The starting design is a 69-residue helical minibinder that lays its first and third helices against the meromycolate extension acyl carrier protein of Corynebacterium.

Target sequence: MEISREAQERLIAALGEATEVREDAATSSPAEATPLSRIVKIIEDVSGVEAGDITAGSVLTDDLHLTSLALIEISVKIEDDFRVELTEDEIWSARTVGDLADAAVTESTAA

Starting binder: SIEELLREIYAILERRAREYGVDVDEVYEMMQFLYDFVRRNPDISSEEIEREILFKFREMLKAIRRAAR

Predicted complex (target, then binder):
């Protein structure tokens, strides 16, 4: 039973730090809203493809089967979410989901 | 194919108008502008007319969002 004193002292000393050291799943923090995750949710919202099936490497046309109309709808939602303006060149040059995320980040950091 | 594009645009504009509470009559007016644009430009290539339609569609989506306020 000698280790119970050591465990007890660690518990007392780490009370404030135990809550800090224990970075559990975001119980009080929402999932981090990375640019990619925000765009993935927009694509899910417009297209119905599950967010869990979308990666940065997903090809917008070949993997996700997005039409030009869907891409335009997605671009408008990205502009609203990120508070940016995307050019038509950025929209039509984007091949993958990551390309859209890169465009959104580029435009938001230029502001 | 232009007719098919316009039907798809109508479906999307109607969905967005419903989502934002915008009157469907606004969508009908938007579709009339698109049909009139196509009719007035019979000599434009199908690629060029589609690009113009897509540009106008993007502007209409933005207008629906602004009208929701």
């Amino acid at each position: 039973m000698e280790i119970s004193r050591e465990a007890q002292e660690r518990l007392i000393a780490a009370l404030g730090e135990a809550t800090e050291v224990r970075e559990d799943a975001a119980t009080s923090s929402p999932a981090e809203a990375t640019p990619l995750s925000r765009i993935v949710k927009i694509i899910e919202d417009v297209s119905g493809v599950e967010a869990g099936d979308i990666t940065a490497g997903s090809v917008l046309t070949d993997d996700l089967h997005l039409t030009s109309l869907a891409l335009i709808e997605i671009s408008v939602k990205i502009e609203d979410d990120f508070r940016v303006e995307l050019t038509e060149d950025e929209i039509w040059s984007a091949r993958t989901v990551g390309d859209l995320a890169d465009a959104a980040v580029t435009e938001s950091t230029a502001a | 194919s232009i007719e098919e594009l316009l039907r798809e645009i109508y479906a999307i504009l109607e969905r967005r108008a419903r989502e934002y509470g915008v009157d469907v009559d606004e969508v009908y007016e938007m579709m009339q502008f698109l049909y009139d644009f196509v009719r007035r430009n019979p000599d434009i290539s199908s690629e060029e007319i589609e690009r113009e339609i897509l540009f106008k569609f993007r502007e209409m989506l933005k207008a629906i969002r602004r009208a929701a306020r």

The binder's Leu5, Ile9, Ile12, Leu54, Phe57 and Leu61 cover a hydrophobic patch formed by target Leu69, Ile72 and Val76. Around it, salt bridges reach target Glu73, Lys77 and Glu79. Every structure and binding effect here comes from computation, not experiment. Each mutant makes its replacements in the running best binder, initially the starting design.

## Mutant 1: Leu13His

Problem: Leu13, in helix 1, has no stable contact with the target. Should we expect Leu13His to leave binding intact, or change it?

Solution: The prediction changes for the worse. Histidine makes no stable contact either, but the binder shifts position. Disturbed packing within the binder may be responsible.

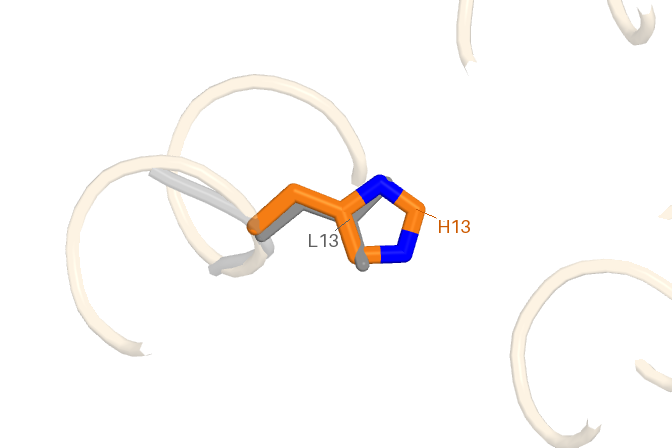
Leu13His, with the old binder overlaid on the new pose: old side chain gray, new orange, and no target residue (otherwise blue) near enough to draw. Throughout, dashed lines are the polar contacts of just the one model drawn; some don't hold up in repeat predictions, and the text doesn't count them.

## Mutant 2: Leu5Tyr

Problem: Leu5, in helix 1, rests against target Leu69. Does Leu5Tyr improve predicted binding?

Solution: No, it is about the same, and leucine stays. Tyrosine also meets target Leu69, suggesting that either side chain supplies enough nonpolar surface.

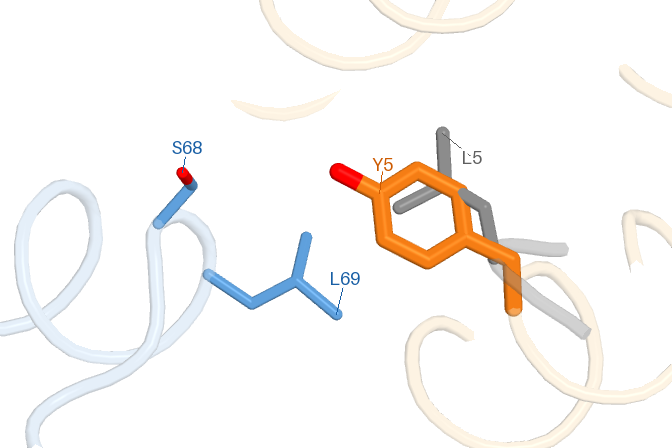
Leu5Tyr beside target Ser68 and Leu69.

## Mutant 3: Gln32Arg/Arg58Leu

Problem: Gln32, in helix 2, has no lasting target contact. Arg58, in helix 3, touches target Ile72 and Ile91, pairs with Glu79 and hydrogen-bonds to the Leu86 backbone. Does Gln32Arg/Arg58Leu gain predicted affinity?

Solution: Yes, and it becomes the running best. Arg32 stays off the interface, while Leu58 keeps both isoleucine contacts. Binder Arg16 switches from target Glu73 to Asp80, binder Tyr20 also bonds to that aspartate, and binder Lys62 takes over the backbone bond. Leucine probably suits these nonpolar neighbours better, though neither replacement is tested alone.

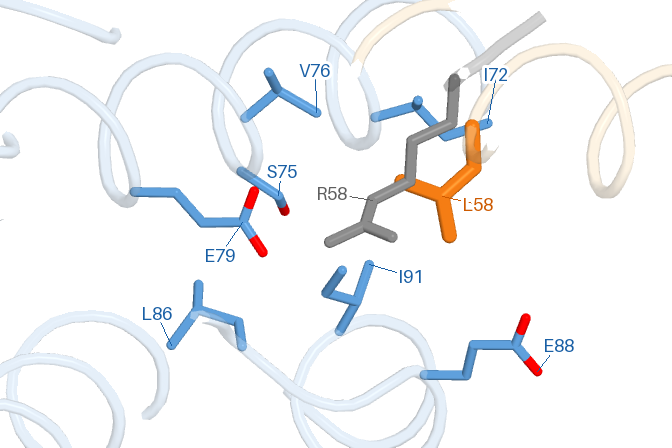
Arg58Leu among target Ile72, Val76, Glu79, Leu86 and Ile91.

## Mutant 4: Ile12Tyr

Problem: Ile12, in helix 1, lies against target Glu73. Classify predicted binding after Ile12Tyr as increased, decreased or unchanged.

Solution: Greatly decreased. Tyrosine keeps the contact, but binder Arg16 now sits near the similarly positive target Lys77. Crowding and repulsion may contribute, although the contacts hardly explain so large a loss.

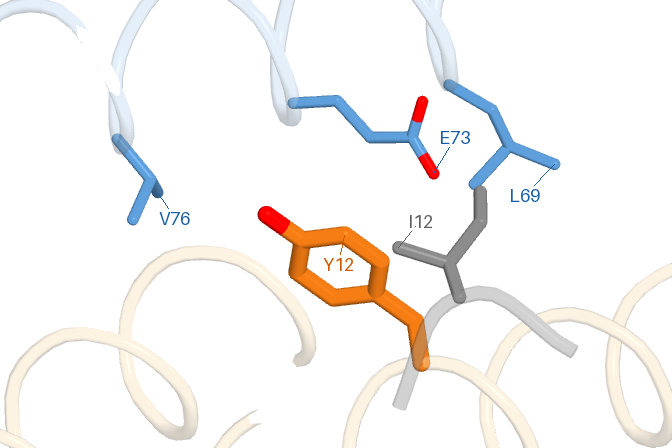
Ile12Tyr beside target Leu69, Glu73 and Val76.

## Mutant 5: Arg16Asn/Leu61Ile

Problem: Arg16, in helix 1, pairs with target Asp80, and Leu61, in helix 3, covers target Ile72 and Val76. Should we expect Arg16Asn/Leu61Ile to preserve binding, or change it?

Solution: Predicted binding worsens. Asn16 has no stable partner, and Ile61 reaches only target Val76. Either loss could outweigh the contacts gained elsewhere, with target Trp92 and Glu85.

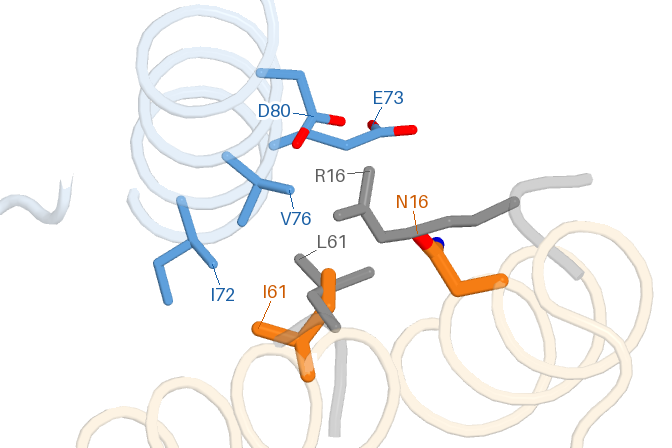
Arg16Asn/Leu61Ile with target Ile72, Glu73, Val76 and Asp80.

## Mutant 6: Phe57Leu

Problem: Phe57, in helix 3, spans target Leu69 and Ile72. Does Phe57Leu represent an improvement in modelled binding?

Solution: No, it is neither better nor worse, so phenylalanine stays. Leucine touches only target Ile72. Gains elsewhere, including a salt bridge from binder Arg66 to target Glu85, may offset the lost packing.

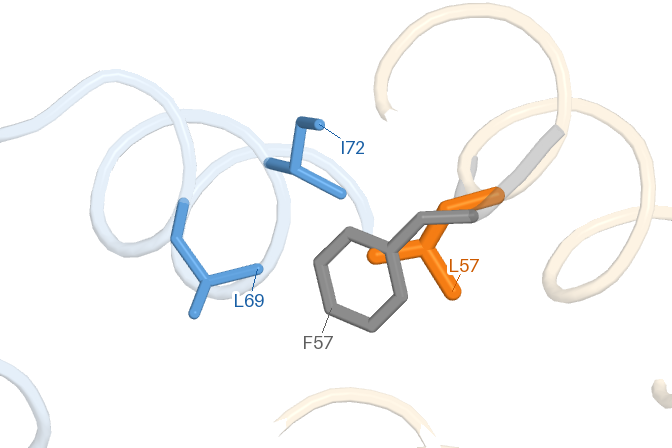
Phe57Leu beside target Leu69 and Ile72.

## Mutant 7: Leu58Met

Problem: Leu58 sits against target Ile72 and Ile91. Is Leu58Met predicted to be a gain-of-affinity replacement?

Solution: No, computed affinity falls. Methionine keeps target Ile72 but misses Ile91, while binder Arg16 loses its salt bridge and Lys62 its backbone bond. Leucine's branched shape may fit better than a flexible, unbranched chain.

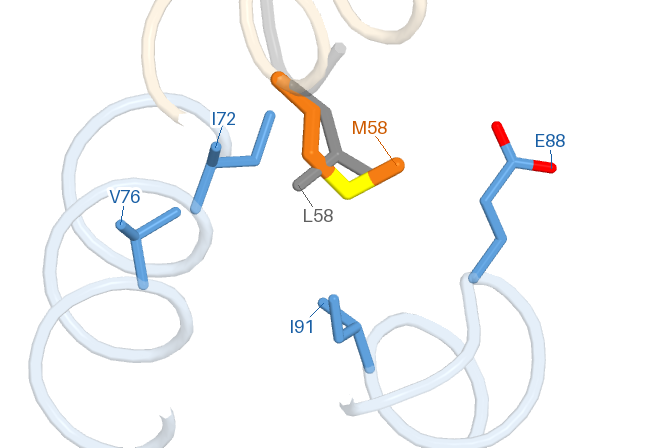
Leu58Met with target Ile72, Val76, Glu88 and Ile91.

## Mutant 8: Leu61Lys

Problem: Leu61 contacts target Ile72 and Val76. Is predicted binding increased, decreased or unchanged by Leu61Lys?

Solution: Sharply decreased, and the binder can no longer be placed reliably. The likely cause is the cost of burying a charge against hydrophobic side chains.

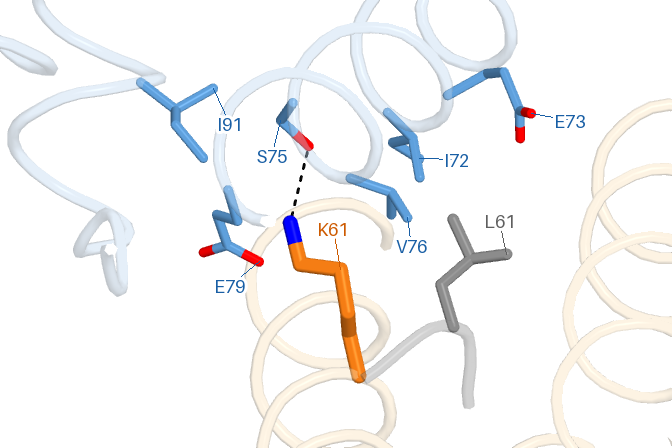
Leu61Lys with target residues including Ile72, Glu73, Val76 and Glu79.

## Mutant 9: Lys62Tyr

Problem: Lys62, in helix 3, pairs with target Glu79 and bonds to the Leu86 backbone. Should we expect Lys62Tyr to leave binding intact, or change it?

Solution: Modelled binding changes for the worse. Tyrosine leans on target Glu79 and hydrogen-bonds to it, which apparently cannot make up for the lost salt bridge and backbone bond.

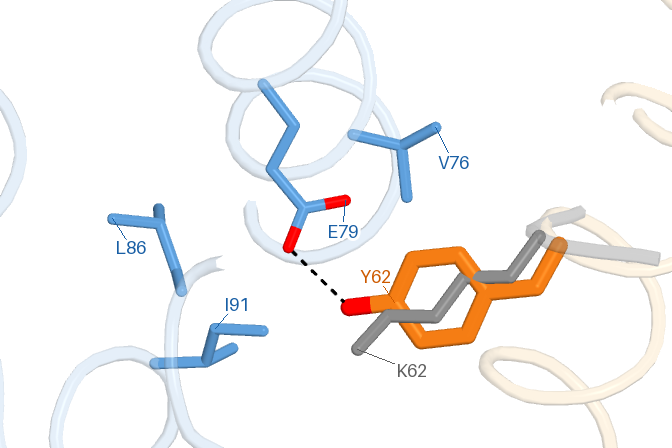
Lys62Tyr with target Val76, Glu79, Leu86 and Ile91.

## Mutant 10: Ile12Arg/Phe57Trp

Problem: Ile12 touches target Glu73, while binder Phe57 covers target Leu69 and Ile72. Does Ile12Arg/Phe57Trp improve predicted binding?

Solution: No, it is a large regression, with no dependable model of the complex. Both side chains grow and may crowd the interface, but their effects cannot be separated.

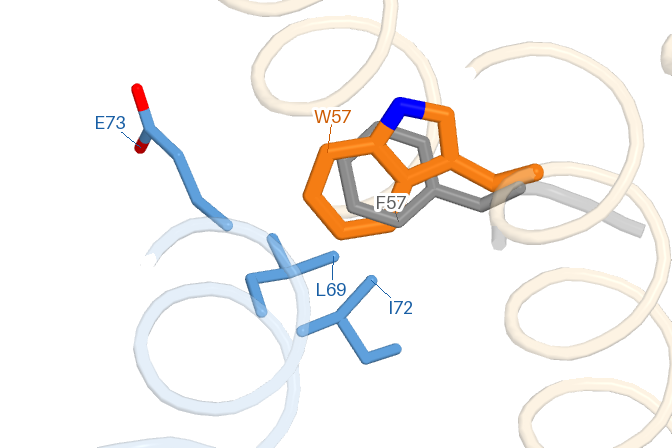
Phe57Trp, overlaid on the earlier design's pose, with target Leu69, Ile72 and Glu73.

## Mutant 11: Arg65Gln

Problem: Arg65, in helix 3, forms salt bridges with target Glu79 and Asp80. Does Arg65Gln raise computed affinity?

Solution: No, it lowers it. Glutamine merely rests on target Asp80, and binder Arg16 also loses its bridge there. This acidic patch seems to favor a positive partner.

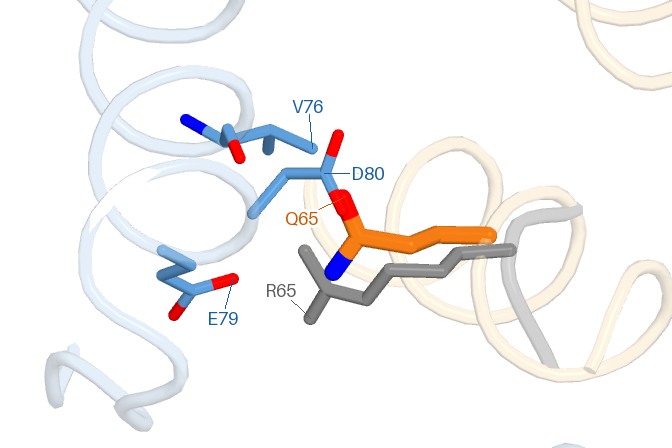
Arg65Gln with target Val76, Glu79 and Asp80, the old binder overlaid on the new pose.

## Mutant 12: Phe57Met

Problem: Phe57 lies across target Leu69 and Ile72. Classify predicted binding after Phe57Met as increased, decreased or unchanged.

Solution: Essentially unchanged, so the running best stands. Methionine reaches both residues and seems an adequate hydrophobic substitute here, although binder Leu61 loses touch with target Ile72.

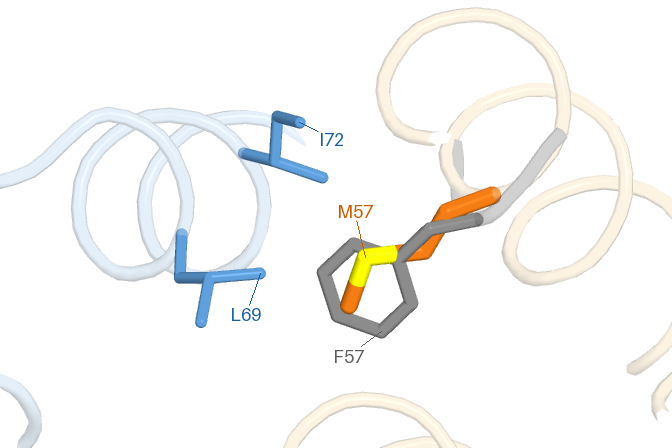
Phe57Met beside target Leu69 and Ile72.

## Mutant 13: Glu8Trp/Phe57Ile

Problem: Glu8, in helix 1, touches target Leu69, and binder Phe57 meets target Leu69 and Ile72. Should we expect Glu8Trp/Phe57Ile to preserve binding, or change it?

Solution: Predicted binding becomes far worse, and no trustworthy arrangement emerges. Tryptophan's bulk, isoleucine's branching near the backbone, or both could be responsible.

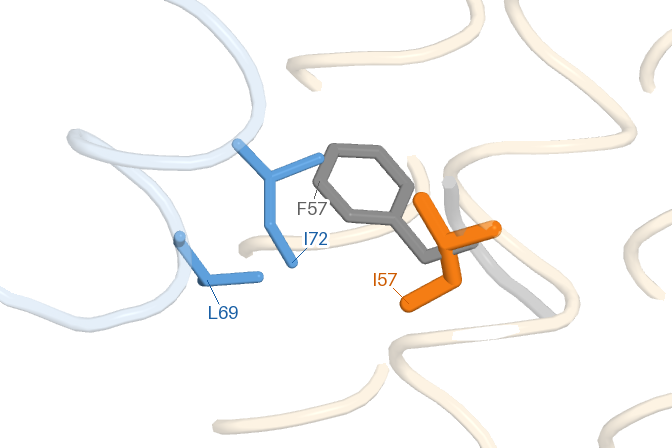
Phe57Ile, overlaid on the earlier design's pose, with target Leu69 and Ile72.

## Mutant 14: Lys62Arg

Problem: Lys62 engages target Glu79 and the Leu86 backbone. Does Lys62Arg represent an improvement in predicted binding?

Solution: Yes, and it becomes the running best. Arginine keeps both interactions and also lies against Glu85 in the target's loop, while binder Ile12 regains target Leu69. The broad guanidinium group probably adds reach while preserving the charge that tyrosine lacks.

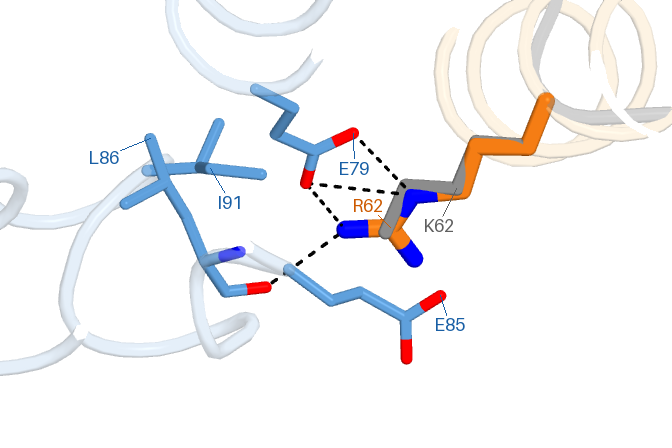
Lys62Arg with target Glu79, Glu85, Leu86 and Ile91, the old binder overlaid on the new pose.

## Mutant 15: Ile9Gly/Leu58Val

Problem: Ile9, in helix 1, rests on target Leu69, and binder Leu58 on target Ile72 and Ile91. Does Ile9Gly/Leu58Val gain predicted affinity?

Solution: No, it loses some. Gly9 only grazes target Leu69, Val58 misses target Ile91, and the binder shifts, shedding other contacts. Both smaller residues may leave gaps, and glycine may also loosen the helix.

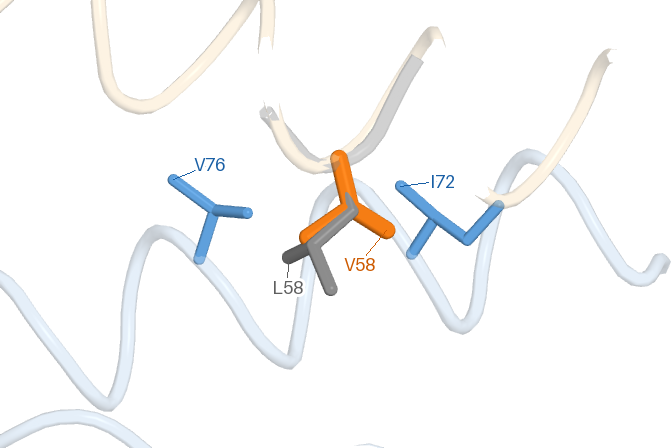
Leu58Val with target Ile72 and Val76, the old binder overlaid on the new pose.

## Mutant 16: Arg16Tyr

Problem: Arg16 forms a salt bridge with target Asp80. Is modelled binding increased, decreased or unchanged by Arg16Tyr?

Solution: Greatly decreased. Tyrosine instead touches and hydrogen-bonds to target Glu73, and binder Arg65 also loses its bridge to target Asp80. Losing charge pairing at that aspartate is a plausible cause, consistent with Mutants 5, 7 and 11.

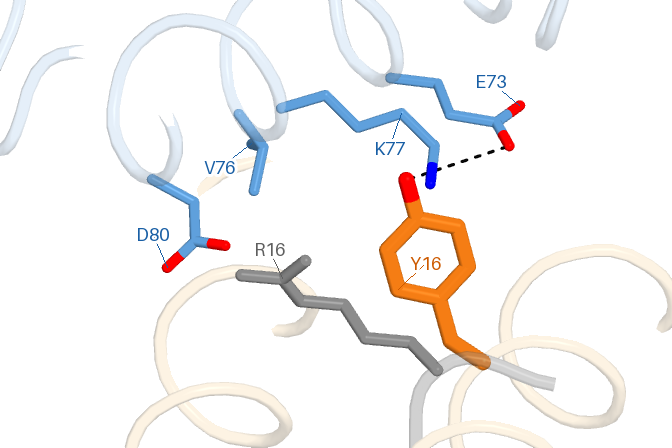
Arg16Tyr with target Glu73, Val76, Lys77 and Asp80.

## Mutant 17: Glu8Gln/Arg66Tyr

Problem: Glu8 contacts target Leu69, while Arg66, in binder helix 3, just brushes target Glu85. Should we expect Glu8Gln/Arg66Tyr to leave binding intact, or change it?

Solution: Predicted binding stays about the same, and neither replacement is kept. Gln8 retains its contact and Tyr66 hydrogen-bonds to target Glu85. A bond at the rim may add little because water competes for it.

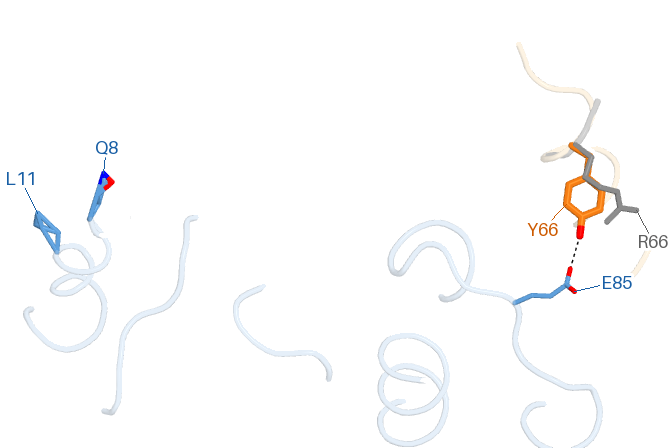
Arg66Tyr with the target's Gln8, Leu11 and Glu85.

## Mutant 18: Phe57Met

Problem: Phe57 still covers target Leu69 and Ile72, but the running best now carries Arg62. Does Phe57Met improve predicted binding in this setting?

Solution: No, it is a regression. Methionine keeps both contacts, but the binder shifts and its Leu61 again loses target Ile72. Because that contact also disappears in the neutral Mutant 12, its loss alone cannot explain the result. Tolerance here appears to depend on the surrounding sequence.

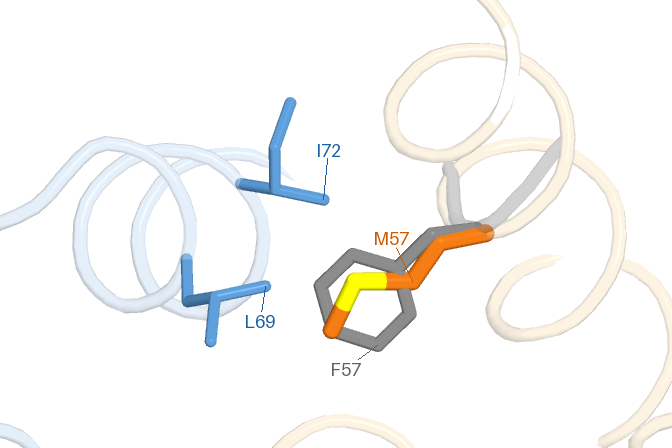
Phe57Met with target Leu69 and Ile72, the old binder overlaid on the new pose.

## What the target favors

The best design is Mutant 14, carrying Gln32Arg/Arg58Leu/Lys62Arg. Its interface is confidently modelled, and its predicted binding is far better than the starting design's.

Final binder: SIEELLREIYAILERRAREYGVDVDEVYEMMRFLYDFVRRNPDISSEEIEREILFKFLEMLRAIRRAAR

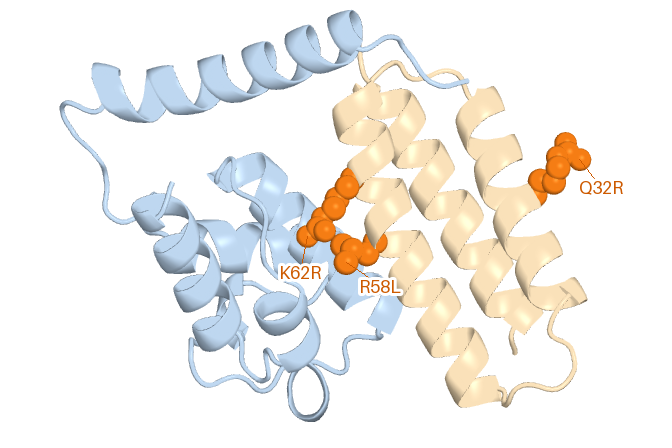
The final complex, target pale blue and binder pale orange, with Gln32Arg/Arg58Leu/Lys62Arg as orange spheres.

The predictions favor a closely fitted hydrophobic centre over target Leu69, Ile72, Val76 and Ile91. On the binder, that means leucine at 58 and 61 and isoleucine at 12, supported by Ile9 and Leu54. Phenylalanine is the safest choice at 57, while position 5 accepts leucine or tyrosine.

Beside this centre, they favor arginine at binder positions 16, 62 and 65, facing target Glu79, Asp80 and the Glu85–Leu86 loop. They disfavor neutral residues at those positions, lysine at 61, a bulky ring at 12, and histidine at 13, even though that position lies outside the interface.